What makes a nanobody fit the head-tail connector protein from Thauera: seventeen mutation trials, explained

The target is a head-tail connector protein from the bacterium Thauera, possibly just one domain of it. Proteins of this family help join the head of a tailed phage to its tail. The binder is a nanobody of 122 residues, and both chains are numbered sequentially from their first residue.

Target sequence: MSPSLTDLKAFLRVTHDDDDALLTRLMGSALREALAWMDDARLPAVPGPAVEVDLPEDVVQGAFLLVQADYDGDPAKREGYRKAACSLLRPYSKVL

Starting binder sequence: QVQLVESGGGSVQPGESLRLSCQASGRTGRVPRMAWYRQAPGKQRELVARITSTGGTIYGDSAWGRFTISRDNTRNTVYLQMTSLNVEDTAVYYCNGLFVETDEGFTVYEYWGRGTQVTVSS

In silico complex, binder last:
Amino acid sequence: MSPSLTDLKAFLRVTHDDDDALLTRLMGSALREALAWMDDARLPAVPGPAVEVDLPEDVVQGAFLLVQADYDGDPAKREGYRKAACSLLRPYSKVL
Amino acid sequence: QVQLVESGGGSVQPGESLRLSCQASGRTGRVPRMAWYRQAPGKQRELVARITSTGGTIYGDSAWGRFTISRDNTRNTVYLQMTSLNVEDTAVYYCNGLFVETDEGFTVYEYWGRGTQVTVSS
Repeated sequence: MSPSLTDLKAFLRVTHDDDDALLTRLMGSALREALAWMDDARLPAVPGPAVEVDLPEDVVQGAFLLVQADYDGDPAKREGYRKAACSLLRPYSKVL
Repeated sequence: QVQLVESGGGSVQPGESLRLSCQASGRTGRVPRMAWYRQAPGKQRELVARITSTGGTIYGDSAWGRFTISRDNTRNTVYLQMTSLNVEDTAVYYCNGLFVETDEGFTVYEYWGRGTQVTVSS
């Protein structure tokens, strides 16, 4: 699936547009971090032009939690959000 | 639009070295993850090496100790230095990359190069 800014704002319970640029940047960073954790276990589609990756819902949720960790601004909650994100992403990391 | 272009393949003798290059052209955005895969005749495609935007690396079992992946962010290029090549390394080597686009939602695109042939024979 391909999450939208609207989906992210709903997850964060943000109802204004003042932080759209910030949230867009945070979500890009969160996806790049989530993808760095993911293994190559999934075989890709045929070689050729760019193929949109169908992101698992767990990966999207993990990325949202990474955004929440940085956007919330509460250091006491940050580790909890990141730990929850890692738990969602870990099954996509193949050791073998 | 991004294209991944491999180069550096060819025929070599056992024990020799090769350096493969993969350049991301068309767009200069950061590639969060680049990888090399290979596919020998009659075998499934397998991971050779992976490097992340932060420099983390992972090697497949067949590459461990002999191959090195690296990247040059100023040239948007990833390299695979292969040493101590043997006949079992004969395969088509593919470059793979993931790009995150944020312009119209949050989309991940996967790109594959067309592959470069590496042949190790006496």

The structures and the outcomes here are all computed predictions, and no experiment has checked them.

The site on the target has two characters. Much of it is greasy: Leu5, Leu8, Met27, Leu31 and Leu35 on helices, and Pro44 to Pro47, Val51, Val53 and Leu55 on loops. Around this lie charged residues, namely Arg32, Asp39, Asp40, Glu52 and Lys94. In the starting model, the binder's CDR3 covers most of the greasy part. Its Phe106 reaches Pro3, Ser4, Leu5, Thr24 and Met27, while Val108 and Glu110 pair backbone to backbone with the target's Val53 and Val51. CDR1 and CDR2 sit over the target's Arg32 to Asp40 stretch. Each trial below changes the best design so far, which I'll call the incumbent.

Trial 1 is Pro32 to Gln, in CDR1. After this mutation, the binder is predicted to hold on to the target more loosely than the incumbent does, so the starting design stays the incumbent. Pro32 rests against the target's Arg32, and Gln32 still does. The one recorded loss is at a distance, where the backbone of Phe106 no longer hydrogen-bonds to the target's Ser2. A polar side chain may suit this spot less well than a nonpolar one, but the contacts alone don't settle it.

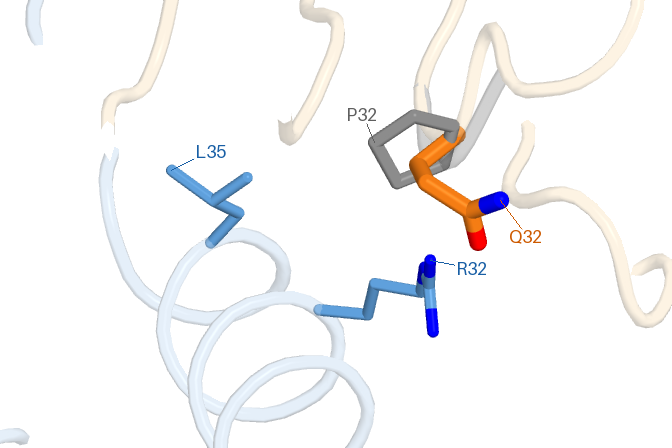
Pro32 to Gln, with the old side chain in gray, the new one in orange, and the target's Arg32 and Leu35 in blue. Dashes in these pictures mark polar contacts in a single prediction; the text goes by what most predictions agree on, which may be fewer bonds.

Trial 2 is Phe106 to Trp, in CDR3. It seems that this mutation, when placed in the incumbent, is unfavorable to binding, at least in the model, and the incumbent is unchanged. Phe106 packs against the target's Pro3, Ser4, Leu5, Thr24 and Met27, and its backbone bonds to Ser2 and Pro3. For Trp106 the model doesn't settle on a reliable placement, so its contacts can't be read. Trp is bulkier than Phe, and the pocket may have trouble taking the extra size.

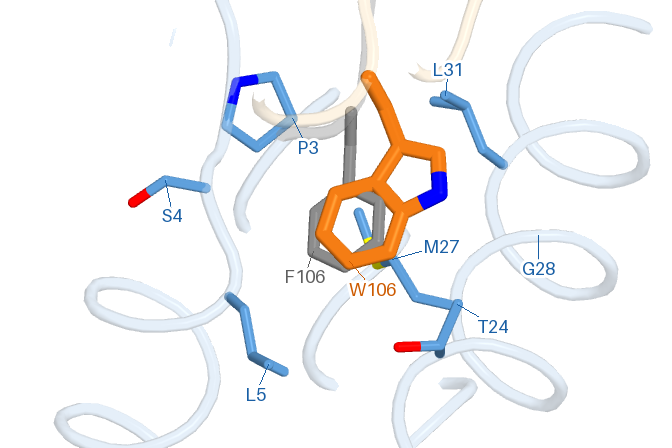
Phe106 to Trp, shown with the target's Pro3, Ser4, Leu5, Thr24, Met27, Gly28 and Leu31.

Trial 3 is Arg33 to Tyr, in CDR1. The predicted effect on binding is detrimental, and the starting design remains the incumbent. The side chain of Arg33 hydrogen-bonds to the backbone of the target's Met38. Tyr33 gives that up for slight contact with Leu35, Met38 and Leu43. Nearby, Arg30 gains contacts with the target's Arg32, but Phe106 and Thr107 both lose their hydrogen bonds to Ser2. The likely reason is that a definite polar contact is traded for weak ones.

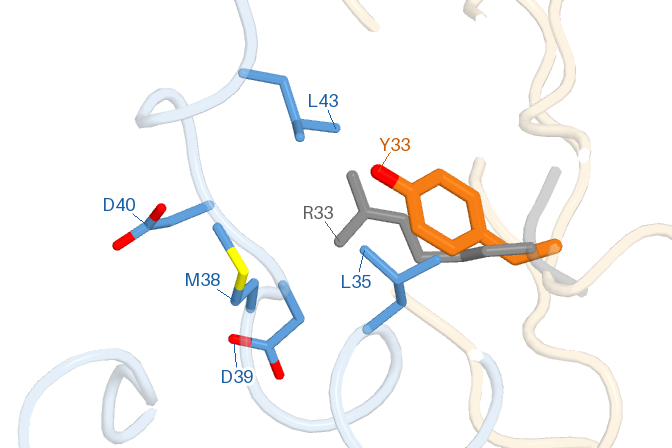
Arg33 to Tyr, shown with the target's Leu35, Met38, Asp39, Asp40 and Leu43.

Trial 4 makes three mutations at once: Arg50 to Phe in CDR2, and Val100 to Asp and Tyr109 to Ile in CDR3. Together they are a large predicted loss for binding, and the incumbent stands. Arg50 forms salt bridges with the target's Asp39 and Asp40, Val100 packs on Leu31 and Arg32, and Tyr109 packs on Ala50 and Glu52. None of the three replacements gets a dependable position in the model. Phe50 can't pair with the aspartates, which probably contributes, but the trial can't divide the damage among the three.

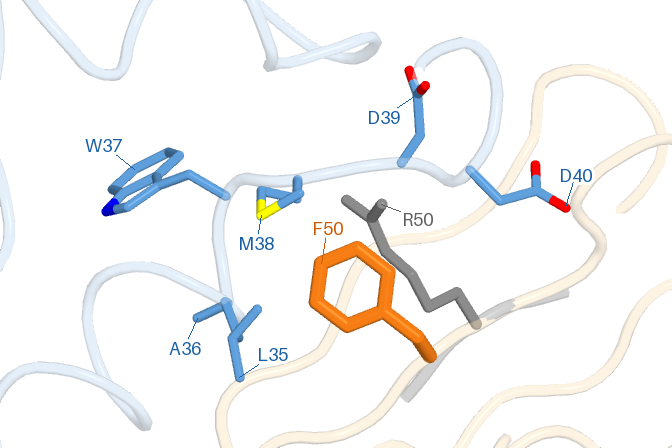
Arg50 to Phe, shown with the target's Leu35, Ala36, Trp37, Met38, Asp39 and Asp40.

Trial 5 is Glu110 to Ser, in CDR3. For this binder, the mutation is predicted to help binding, and the design carrying Ser110 becomes the incumbent. Glu110 meets the target only through its backbone, which pairs with the backbone of Val51, and Ser110 keeps that pairing. Elsewhere, Arg45 gains packing on Pro47, while Arg50 loses its salt bridge with Asp39 and Tyr109 its packing on Ala50. The side chain at 110 lies near nonpolar target residues, so removing a charge that had no partner there may be what helps.

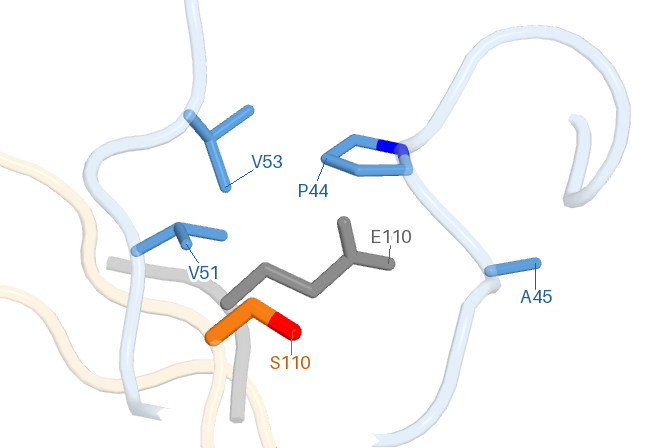
Glu110 to Ser, shown with the target's Pro44, Ala45, Val51 and Val53.

Trial 6 is Phe106 to Met, in CDR3. After this mutation, the binder is expected to grip the target more loosely than the incumbent does, and Phe106 stays. In the incumbent, Phe106 also packs on the target's Leu31. Met106 keeps only Pro3, Leu5 and Met27, and the backbone hydrogen bonds to Ser2 and Pro3 are gone. Met is greasy too, but it lacks the flat aromatic ring, and here it covers less of the pocket.

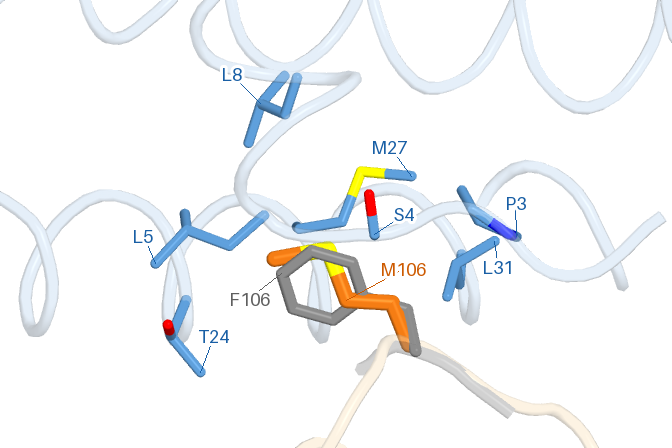
Phe106 to Met, shown with the target's Pro3, Ser4, Leu5, Leu8, Thr24, Met27 and Leu31.

Trial 7 combines Pro32 to Asn in CDR1, Ser53 to Ile in CDR2 and Tyr109 to Arg in CDR3. It seems that this set, when placed in the incumbent, is unfavorable to binding by the prediction, and none of it is kept. Asn32 still packs on the target's Arg32 and Leu35, and Ile53 touches Arg32 as lightly as Ser53 did. The visible change is at 109, where Tyr packs on Glu52 but Arg makes only faint contact with Val51, Glu52 and Val53. The opposite charges of Arg109 and Glu52 form no salt bridge in the model. That may be part of the loss, though the three mutations can't be separated.

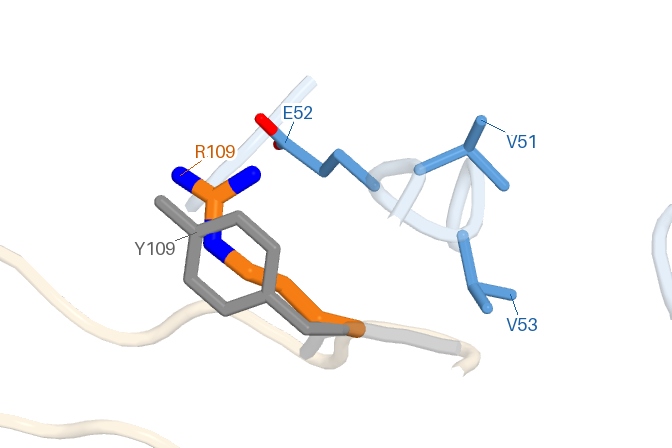
Tyr109 to Arg, shown with the target's Val51, Glu52 and Val53.

Trial 8 is Phe106 to Leu, in CDR3. The modelled effect on binding is detrimental, and the incumbent keeps Phe106. Leu106 packs on the target's Pro3, Thr24 and Met27, but loses Ser4, Leu5 and Leu31 along with the backbone hydrogen bonds to Ser2 and Pro3. Val108 also loses its packing on Leu55. As with Met, the replacement is nonpolar, but it is smaller than Phe and probably leaves the pocket partly filled.

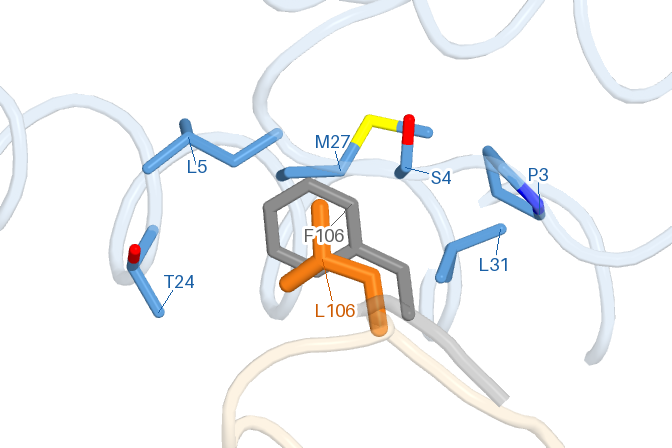
Phe106 to Leu, shown with the target's Pro3, Ser4, Leu5, Thr24, Met27 and Leu31.

Trial 9 is Val100 to Glu, in CDR3. This mutation is a predicted loss for binding, and Val100 remains. The contact list alone would suggest otherwise: Glu100 still packs on the target's Leu31 and Arg32, and adds a salt bridge with Arg32. Away from the site, Arg45 swaps its packing on Pro47 for a hydrogen bond to the backbone of Pro44, and Phe106 gains Leu8. A plausible reading is that placing a charge against Leu31 costs more than the salt bridge returns.

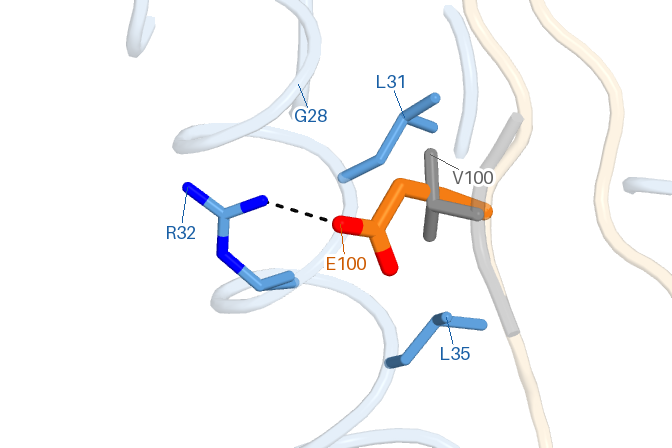
Val100 to Glu, shown with the target's Gly28, Leu31, Arg32 and Leu35.

Trial 10 is Thr52 to Ser, in CDR2. For this binder, the mutation is predicted to be binding-neutral, and the incumbent carries on with Thr52. Both side chains pack on the target's Ala36. Pro32 loses its contact with Arg32, with no clear consequence. Ser is only slightly smaller than Thr and just as polar, so a small difference is reasonable.

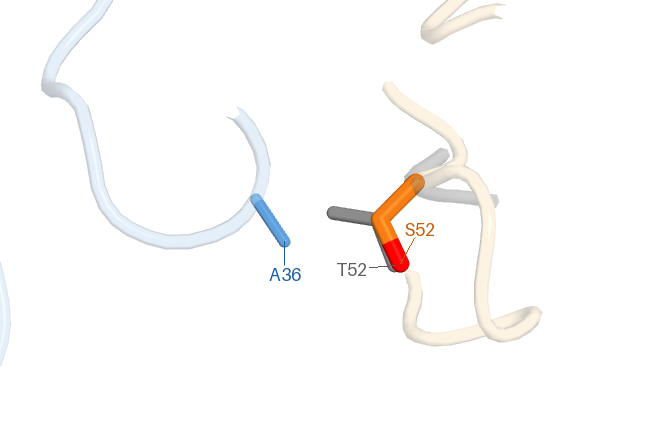
Thr52 to Ser, shown with the target's Ala36.

Trial 11 is Arg50 to Tyr, in CDR2. After this mutation, the binder is predicted to hold the target more loosely than the incumbent does, so Arg50 stays. In the incumbent, Arg50 packs on the target's Asp40 and forms a salt bridge with it. Tyr50 turns to Trp37 instead, packing on it and hydrogen-bonding to its backbone. Arg33 also loses its bond to the backbone of Met38, and Arg45 and Leu47 lose their packing on Pro47 and Asp40. Tyr has no positive charge to offer Asp40, which likely matters here.

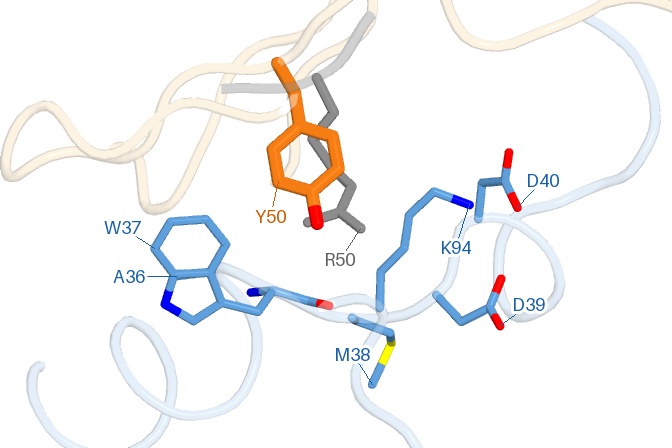
Arg50 to Tyr, shown with the target's Ala36, Trp37, Met38, Asp39, Asp40 and Lys94.

Trial 12 is Pro32 to Ala, in CDR1. It seems that this mutation, when placed in the incumbent, is favorable to binding in the prediction, and Ala32 joins Ser110 in the new incumbent. Ala32 packs on the target's Arg32 and Leu35, just as Pro32 did. Tyr37 gains Leu43, and Arg45 trades its packing on Pro47 for a hydrogen bond to the backbone of Pro44, while Leu47 loses Asp40. The direct contacts don't explain the gain. What can be said is that a small nonpolar residue is accepted here.

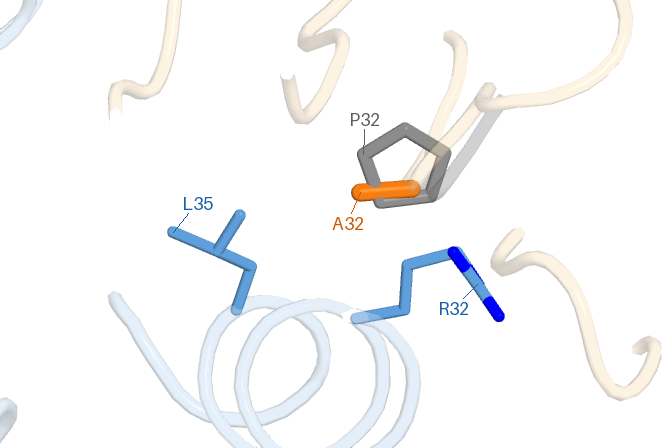
Pro32 to Ala, shown with the target's Arg32 and Leu35.

Trial 13 is Val100 to Ser, in CDR3. The predicted effect on binding is strongly detrimental, and the incumbent is untouched. Val100 packs on the target's Leu31 and Arg32, and Ser100 only grazes them. Arg33 also loses its hydrogen bond to the backbone of Leu35, and Tyr37 its packing on Leu43. Ser is smaller and more polar than Val, so it probably gives Leu31 too little greasy surface.

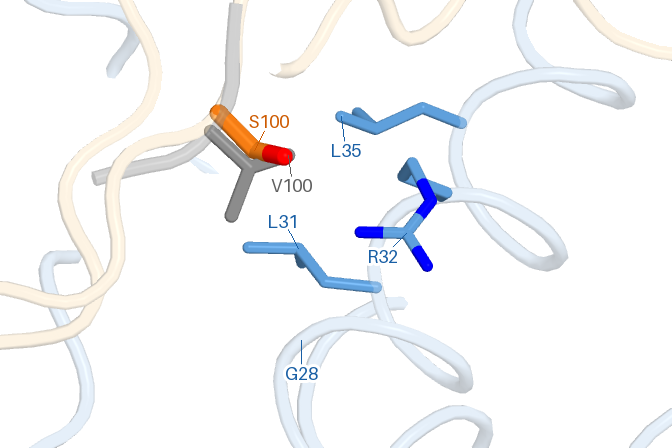
Val100 to Ser, shown with the target's Gly28, Leu31, Arg32 and Leu35.

Trial 14 combines Arg30 to Gln and Arg33 to Tyr, both in CDR1, with Thr107 to Arg in CDR3. Together they are a predicted gain for binding, and all three enter the incumbent. Arg30 barely meets the target's Arg32, whereas Gln30 packs on it and hydrogen-bonds to it. Tyr33 drops Arg33's bonds to the backbone of Leu35 and Met38 but packs on Ala36 and Leu43. Arg107 gives up Thr107's bond to Ser2 and gains a salt bridge with Glu52. Relieving one like-charge pair and creating an opposite-charge pair could both help. Still, the credit is shared, and Arg33 to Tyr alone was unfavorable in an earlier background.

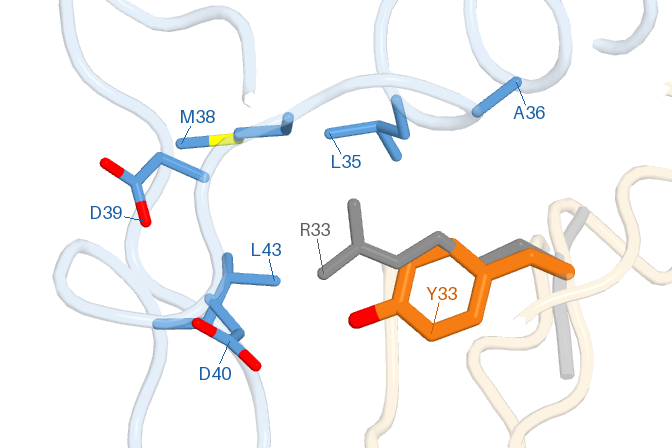
Arg33 to Tyr, shown with the target's Leu35, Ala36, Met38, Asp39, Asp40 and Leu43.

Trial 15 combines Tyr59 to Met in CDR2 with Phe106 to Trp and Ser110 to Met in CDR3. For this binder, the set is predicted to hinder binding, and the incumbent stays as it was. Tyr59 has no steady contact, and Met59 only brushes the target's Leu96. Trp106 is placed this time and keeps most of Phe106's contacts, losing Leu8 and gaining Leu31. Met110 keeps the backbone pairing with Val51 and adds packing on Leu43. Trp112 loses its hydrogen bond to the backbone of Val46. The contacts don't account for the result, and no single mutation can be blamed.

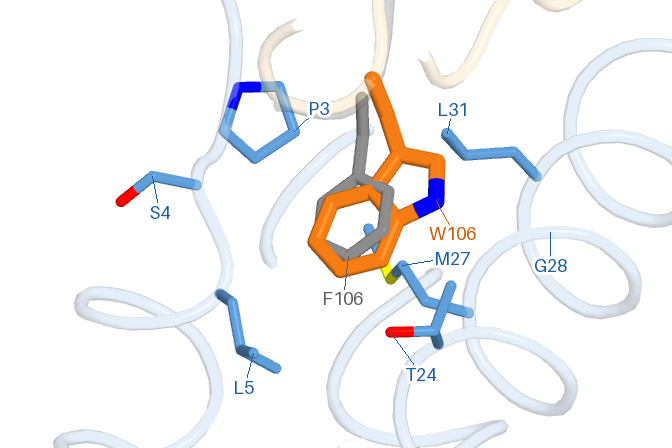
Phe106 to Trp, shown with the target's Pro3, Ser4, Leu5, Thr24, Met27, Gly28 and Leu31.

Trial 16 is Thr102 to Glu, in CDR3. After this mutation, the binder is expected to hold on more loosely than the incumbent does, and Thr102 is retained. Thr102 packs on the target's Thr24, while Glu102 has only slight contact with Thr24 and Gly28. Trp112 again loses its bond to the backbone of Val46. Glu102 brings a charge that finds no partner in the model, a likely reason for the loss.

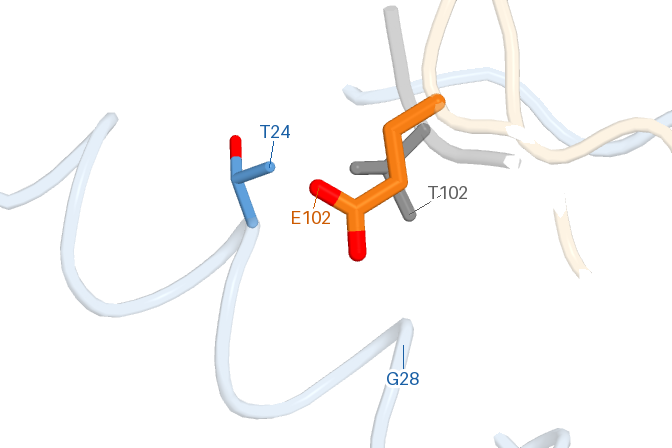
Thr102 to Glu, shown with the target's Thr24 and Gly28.

Trial 17 is Thr52 to Phe, in CDR2. It seems that this mutation, when placed in the incumbent, is very unfavorable to binding in the prediction, so Thr52 stays. Thr52 packs on the target's Ala36 and Trp37, and Phe52 keeps only Ala36. Its neighbors suffer as well: Tyr33 loses Ala36, and Arg50 loses its hydrogen bonds to the backbone of Ala36 and Met38. Phe is much larger than Thr, and probably crowds this close contact.

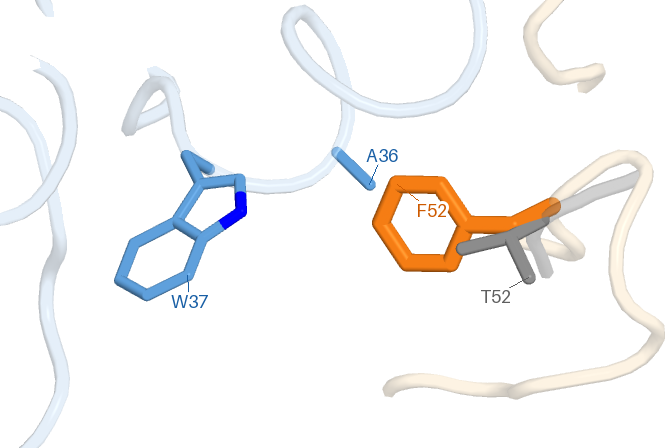
Thr52 to Phe, shown with the target's Ala36 and Trp37.

The best design is therefore the one from trial 14, which carries Arg30 to Gln, Pro32 to Ala, Arg33 to Tyr, Thr107 to Arg and Glu110 to Ser. It is predicted to bind far more tightly than the starting design, and the model is confident about its interface.

Final binder sequence: QVQLVESGGGSVQPGESLRLSCQASGRTGQVAYMAWYRQAPGKQRELVARITSTGGTIYGDSAWGRFTISRDNTRNTVYLQMTSLNVEDTAVYYCNGLFVETDEGFRVYSYWGRGTQVTVSS

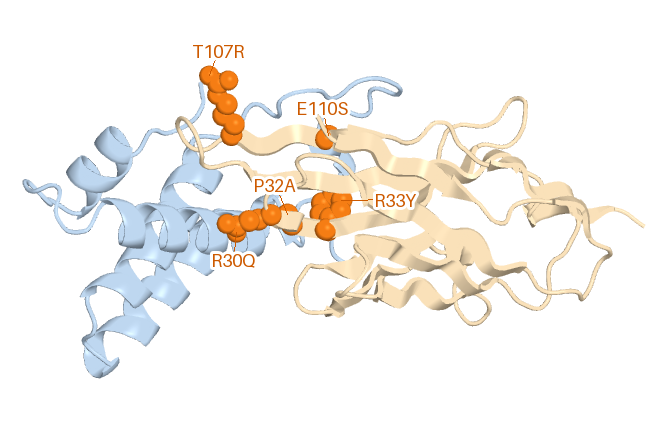
The whole final complex, with the target in pale blue, the binder in pale orange, and the side chains that differ from the start as orange spheres.

So what does this target want from a binder? The predictions favor a CDR3 that puts a Phe at 106, over the target's Pro3, Leu5, Thr24 and Met27. Leu and Met do worse there, and Trp does no better, though one of its two trials included other mutations. They also favor Val at 100, against Leu31 and Arg32. Ser weakens that contact badly, and Glu loses despite its salt bridge.

At 52, over Ala36 and Trp37, the side chain should be small: Thr and Ser are about equal, and Phe is a large loss. At 50, Arg is the best residue tried. It reaches Asp40 in some models and the backbone of Ala36 and Met38 in others, and an aromatic replacement loses, clearly with Tyr alone and less certainly with Phe in a group. At 32, small and nonpolar Ala is favored over Pro, while the polar Gln loses, as does the set containing Asn.

Near Val51, position 110 works mainly through its backbone. Ser is favored over Glu, and Met is unproven because it was tried only in a group. Thr102 is better left without a charge. Tyr109 is probably worth keeping beside Glu52, though both of its replacements came with other mutations.

Gln30 facing Arg32, Tyr33 over Ala36 and Leu43, and Arg107 paired with Glu52 are favored as a set, and their separate shares are unknown. The things to avoid are charges set against the greasy helix face, bulk at position 52, and any trade of Phe106 for a side chain that fills its pocket less well.